A nanobody against TsaE from Coprothermobacter

The chosen site on TsaE, a tRNA threonylcarbamoyladenosine biosynthesis protein, mixes aliphatic and aromatic side chains with acidic and basic ones across helices and loops. A binder must cover the nonpolar surface without leaving nearby polar groups buried and unpartnered. All structures and binding effects described here were computed, and none was measured.

Target sequence: MIKACTPEETVEAGSTFATNLKKGDLVLLFGVLGAGKTTFIRGVARHLAPGAKVSSPSFNLLKIYNMPDGGHLYHLDFYRVSSIKELWDIRLEEFLEDGLVVVEWPGRFPDLLSLSHWKVIFKVLEDDCRCITFTKYS

Starting nanobody: QVQLQESGGGLVQAGGSLRLSCAASGNLDSFLALGWYRQAPGKEREFVAGIWGSETEYADSVKGRFTISRDNAKNTVYLQMNSLKPEDTAVYYCAAKERRTLTNYWGQGTQVTVSS

The predicted pose of the binder on its target:
């Protein structure tokens, strides 16, 4: 559990968390809009994919960042998925074989919780800090 | 391993109708989404129709003419194609997205040819 009171503290939380990740890991991020999920992923990418320009893929569903080892960090955002034709671009099994997958708004596909994953929960506190909790499910 | 097998394609006159069927080797409830794509010669595969939960979606070019449906008891997805046009000539592929893993499965395709 981490308390983060600035965007930079959220980035640092992401970078520290990323030291626990390995190829094939699935990370599911939960929290309200503006809770710091994309900021946290910027921290993950700072550690795993240096030089990546991280932004929300909301309109594109998916962004892919190169890692130095030749694998990829797959950044999915299910917030705006409203088209069946967009669903076919989600090839989760292939992504996990190639690298790591981080998902914003995973609640759109609740069956993902049945897979091995890291669950990351963002709660906005009354002082505008964030409480970030991490749980590994196997 | 999920298998999808299309049938019902063929040659039809413009203005005619065909019904395509897609038999799945497994329970349709194991799929998040079911659909039909088509590919004309020299073109990319394009979305035709799909079912996601209780919602259906159609490409603009087929709205009002095509209807997608499913029969869970038969593990079969249908595409009813009415008022067919020569532009509908293509290989039609059944598609399914597995619910748990989000894996895409495709059938082998069935040819639909619409003559003028």

Numbering is sequential along each chain, with no antibody scheme applied. Every change was made to the nanobody, starting from the best design so far, called the parent.

1. W52L and E57K were made in CDR2, where W52 covered target V81 to I84, L87 and F109, and E57 lay against target S83 and hydrogen-bonded to the I84 backbone. Predicted affinity fell sharply. L52 retained only I84 and L87, while K57 lost the hydrogen bond and may have been repelled by nearby target K85.

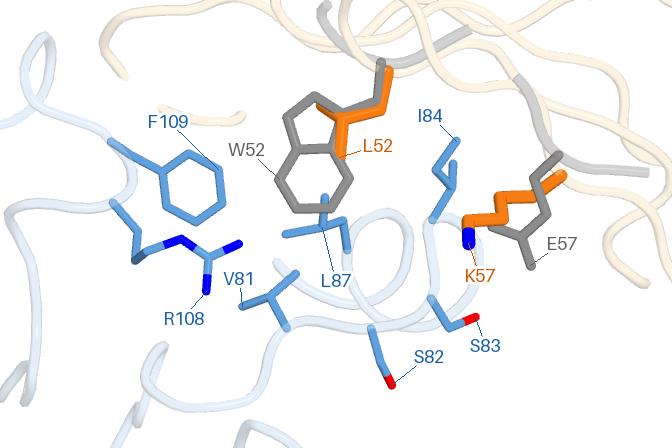
W52L and E57K near target S83, I84, L87 and F109, with old side chains gray, new ones orange and target residues blue. The close-ups each come from a single predicted structure, whose polar contacts are dashed; the text goes by what most predictions agree on, which may be fewer bonds.

2. T101L replaced a CDR3 threonine that only grazed target L92 and E93. The variant scored above the parent and succeeded it. L101 reached target L115 and formed a backbone-to-backbone hydrogen bond with E93, suggesting that the larger nonpolar side chain helped seat the loop.

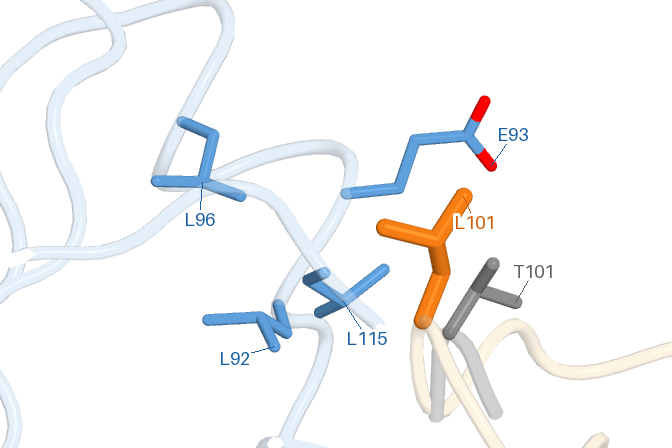
T101L with target L92, E93, L96 and L115.

3. L32F, T56S and L102F altered all three CDRs. L32 had touched target F109, T56 had brushed I84, and L102 had rested on I90 and L92. Predicted binding was essentially unchanged, so the parent stayed. F32 added target L87, S56 made no lasting contact, and F102 reached F78, F109 and L112. The extra contacts do not explain the level result.

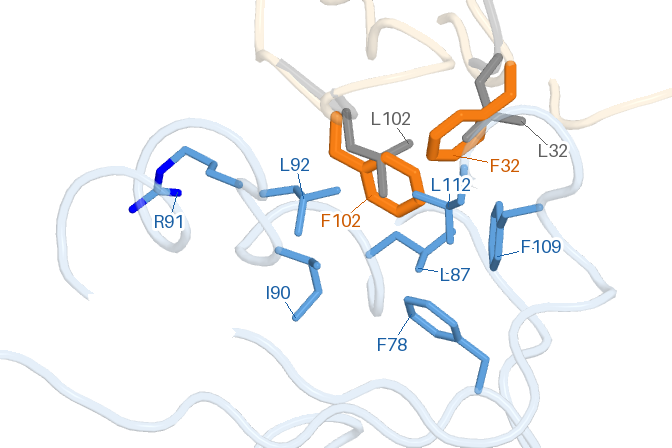
L102F and L32F among target F78, L87, I90, F109 and L112.

4. E57Y removed a glutamate that hydrogen-bonded to target S83 and the backbone of I84 and K85. The design ranked about level with the parent and was not kept. Y57 simply leaned on I84, so those bonds were apparently dispensable, or the ring compensated for them.

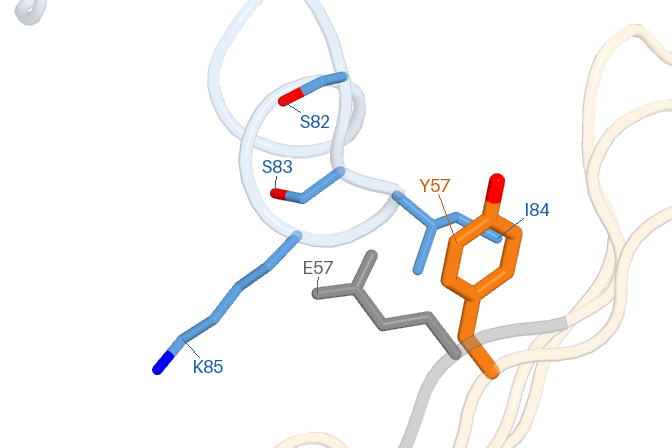
E57Y beside target S83, I84 and K85.

5. A96P and L102Y changed CDR3 residues that skimmed target W88 and contacted I90 and L92, respectively. The variant ranked far lower, and no reliable complex was predicted. Proline may have distorted the base of the loop, or the tyrosine hydroxyl may have suited its nonpolar surroundings poorly.

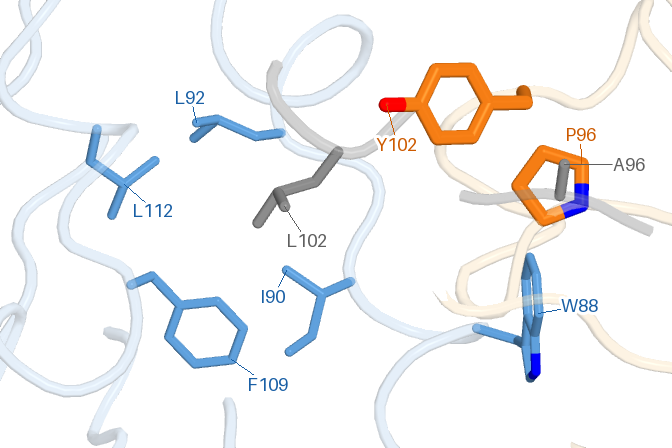
L102Y and A96P laid onto the earlier pose, near target W88, I90 and L92.

6. R100N shortened a CDR3 residue that hydrogen-bonded to target S114 and lay along L115. Predicted affinity held roughly steady, and the parent remained. N100 touched target D111 and L115, binder L101 traded E93 for F78, I90 and L92, and binder R99 lost its salt bridge to D111. The loop seemed able to settle into a comparable alternative.

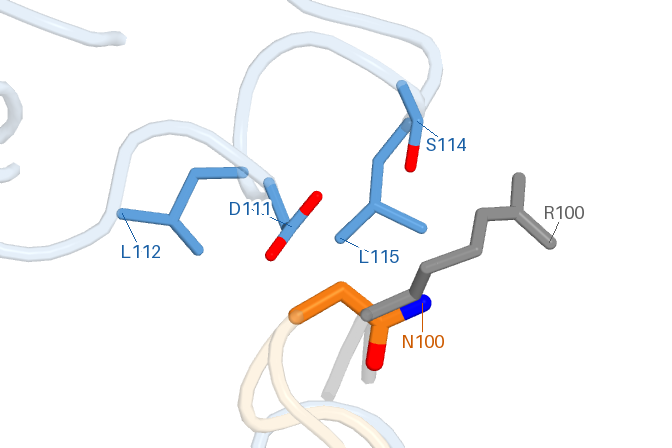
R100N near target D111, S114 and L115.

7. E57K, R99L and R100S replaced the residues bonded to target S83 to K85, D111 and S114, respectively. The modelled interaction became much weaker. The nanobody shifted, placing K57 against target K85 and W88, L99 on I84 and S100 at D111. Removing several polar anchors together probably unsettled the pose.

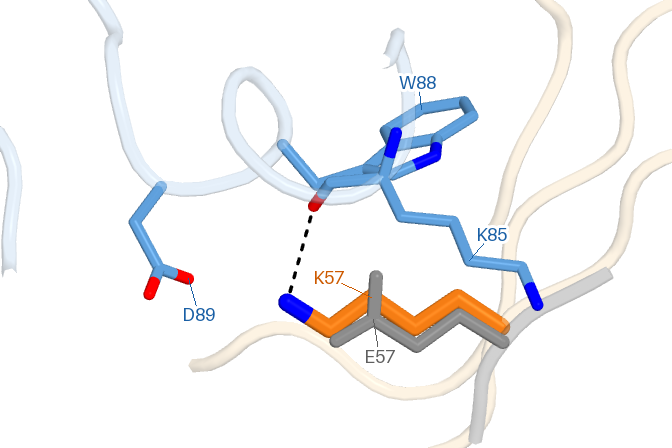
E57K with target K85, W88 and D89, the old binder laid onto the new pose.

8. W52L and L102F were combined, replacing residues that touched target V81, I84, L87 and F109, and target I90 and L92, respectively. Predicted binding improved, and both changes were carried forward. L52 kept I84 and L87, while F102 nestled among F78, I90, F109 and L112. The phenyl ring plausibly took over F109 from the departed tryptophan, although neither change was tested alone. This also pointed to E57K as the likelier liability in step 1.

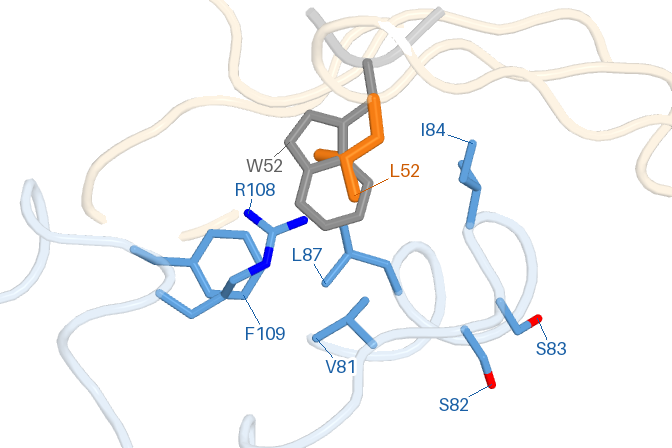
W52L facing target V81, I84, L87 and F109.

9. L101I, F102L and N104G all fell in CDR3. L101 had formed backbone bonds with target L92 and E93, F102 had occupied the cluster around F78, and N104 had hydrogen-bonded to the W88 backbone. The variant scored far below the parent. I101 lost the backbone bonds and L115, L102 reached only I90 and L92, and G104 made no stable contact. Any of these losses could have loosened the loop.

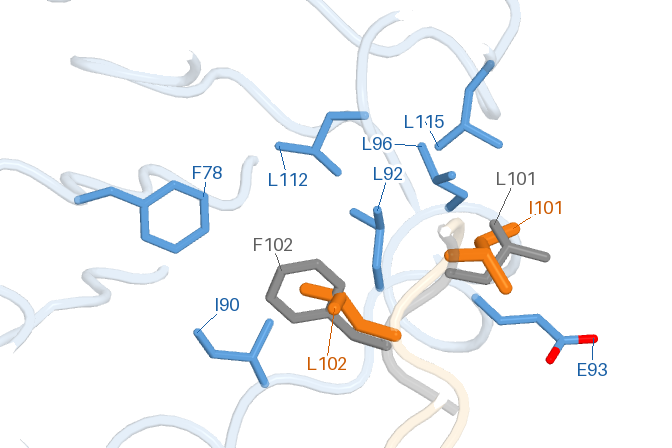
L101I and F102L near target F78, I90, L92, E93 and L115.

10. L32Y, R100H and T103Q changed the residues that met target F109, S114 and L115, and E93, respectively. Predicted affinity fell. Y32 gained hydrogen bonds to target D111, and H100 and Q103 preserved those to S114 and E93. However, H100 left L115 and binder L101 lost its backbone bond to E93, which may have outweighed the gains.

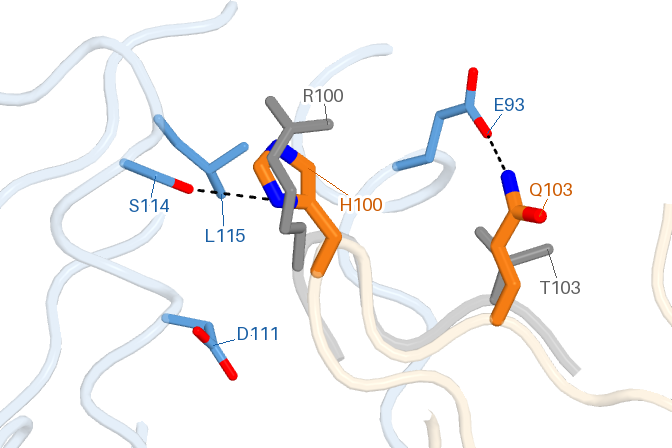
R100H and T103Q with target E93, S114 and L115.

11. L34Q and G50L altered residues in marginal contact with target W88 and I84, while E57D shortened the glutamate bonded to the I84 and K85 backbone. The design ranked lower. Q34 had no stable target contact, L50 pressed against I84, K85 and W88, and D57 kept only the K85 bond. Binder A33 lost W88 and L52 lost L87, perhaps because the new bulk at position 50 pushed them away.

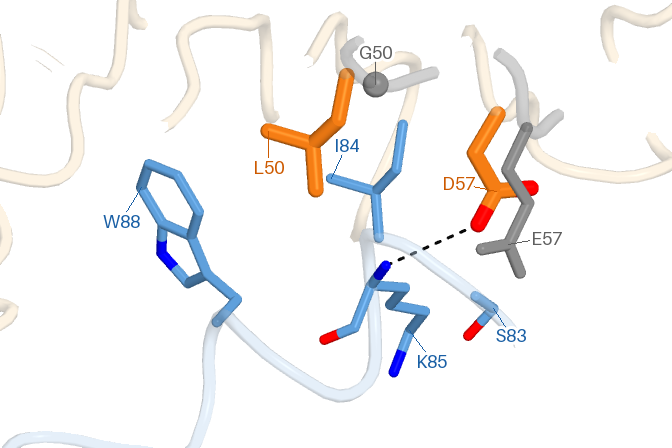
E57D and G50L beside target S83, I84, K85 and W88.

12. G50V and E55S changed CDR2 residues at the fringe of target I84. With them, K97R replaced a CDR3 lysine that lay across target L87 and W88 and hydrogen-bonded to the L87 and I90 backbone. The result scored far below the parent, with no trustworthy pose. Crowding by valine or a poor fit of arginine's broad tip was possible, but no contacts were available to decide.

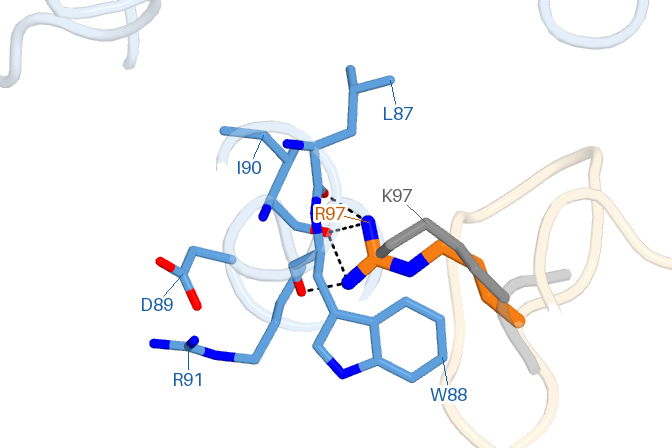
K97R near target L87, W88, I90 and R91.

13. L52F and F102Y enlarged the residue on target I84 and L87 and the one among F78, I90, F109 and L112. Predicted binding was reduced. F52 added V81 and F109, whereas Y102 gained L92 but lost F78 and F109. The hydroxyl probably displaced the ring from its nonpolar niche, though competition from F52 could have contributed.

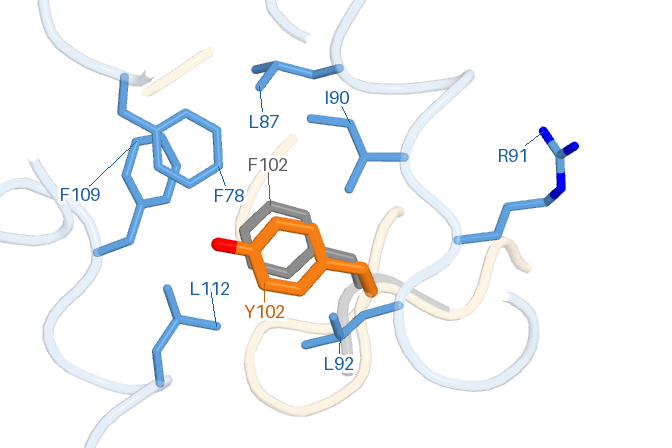
F102Y among target F78, I90, L92, F109 and L112.

14. L34F, E98G and R99S replaced a leucine that grazed target W88, a glutamate without lasting target contact, and the arginine salt-bridged to D111. The modelled interaction grew stronger, and this design became the parent. S99 hydrogen-bonded to D111, while F34 remained peripheral and G98 stayed off the target. The contacts did not account for the gain, which may have come from loop shape or the removal of an acid near D111.

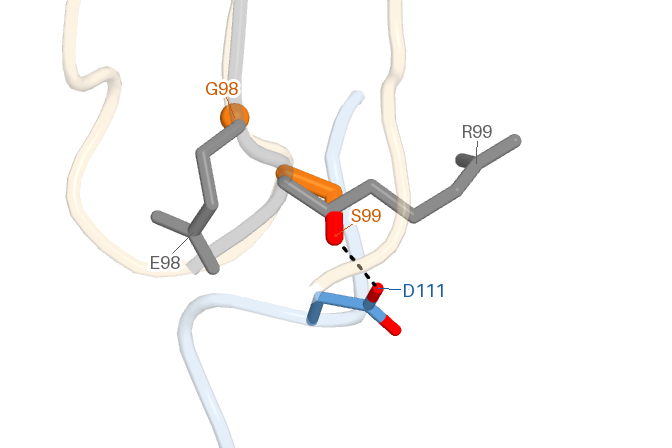
R99S and E98G with target D111.

15. L101M, F102Y and N104W changed the residues engaging target L92, E93 and L115, the F78 cluster, and W88, respectively. The variant ranked far lower and could not be placed with confidence. Tyrosine at 102 again accompanied a loss, but the bulky W104 or flexible M101 could also have been responsible.

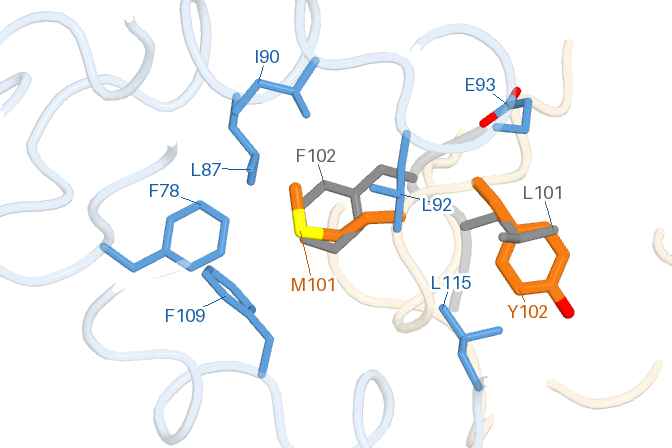
L101M and F102Y near target F78, I90, E93, F109 and L115.

16. K97R and N104E replaced the residues bonded to the target backbone at L87 and I90, and at W88. Predicted affinity dropped steeply. R97 bonded to the W88 and I90 backbone but left L87 and approached the like charge of target R91. E104 lost W88 and scarcely reached R91. Repulsion and weakened anchoring probably contributed together.

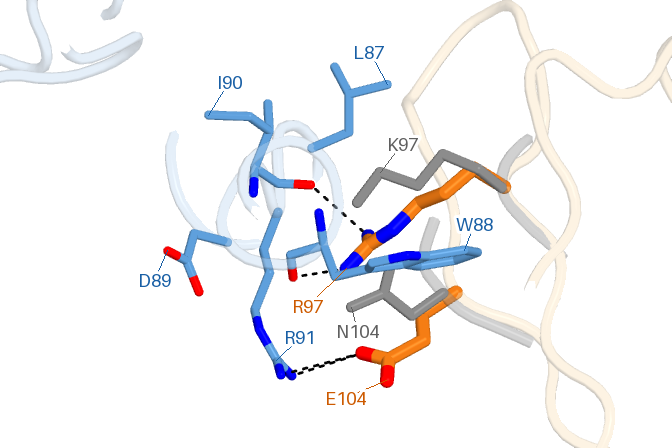
K97R and N104E near target L87, W88, I90 and R91.

The best design was that of step 14, carrying L34F, W52L, E98G, R99S, T101L and L102F. It ranked far above the starting nanobody, with a confidently predicted interface.

Final sequence: QVQLQESGGGLVQAGGSLRLSCAASGNLDSFLAFGWYRQAPGKEREFVAGILGSETEYADSVKGRFTISRDNAKNTVYLQMNSLKPEDTAVYYCAAKGSRLFTNYWGQGTQVTVSS

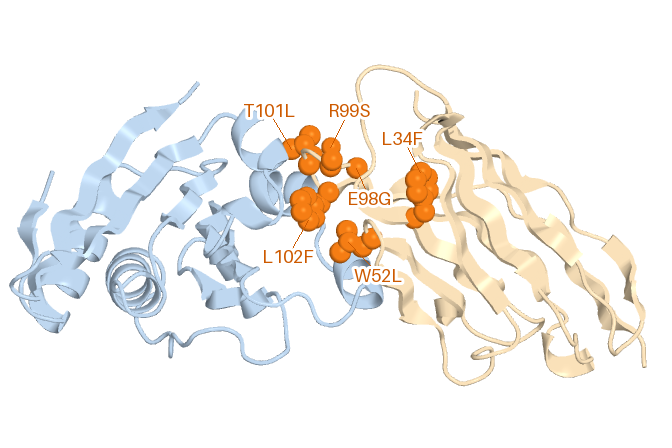
The final complex, with the target pale blue, the binder pale orange and side chains differing from the start as orange spheres.

The predictions favored an interface carried mainly by CDR3. Leucine at binder position 101, the only improvement isolated by a single change, covered target L115 while its backbone paired with L92 and E93. Phenylalanine at 102 suited the cluster of target F78, I90, F109 and L112 when accompanied by leucine at 52 on I84 and L87. Binder K97 and N104 supplied hydrogen bonds to the target backbone around W88, whose ring was flanked by binder A33, A95 and W106. Serine at 99 sufficed for target D111, and positions 57 and 100 tolerated tyrosine and asparagine, respectively.

The predictions disfavored lysine at 57, arginine at 97, tyrosine at 102, added bulk at 50 and replacement of N104. Each appeared only alongside other changes, so these remain recurring associations rather than established causes.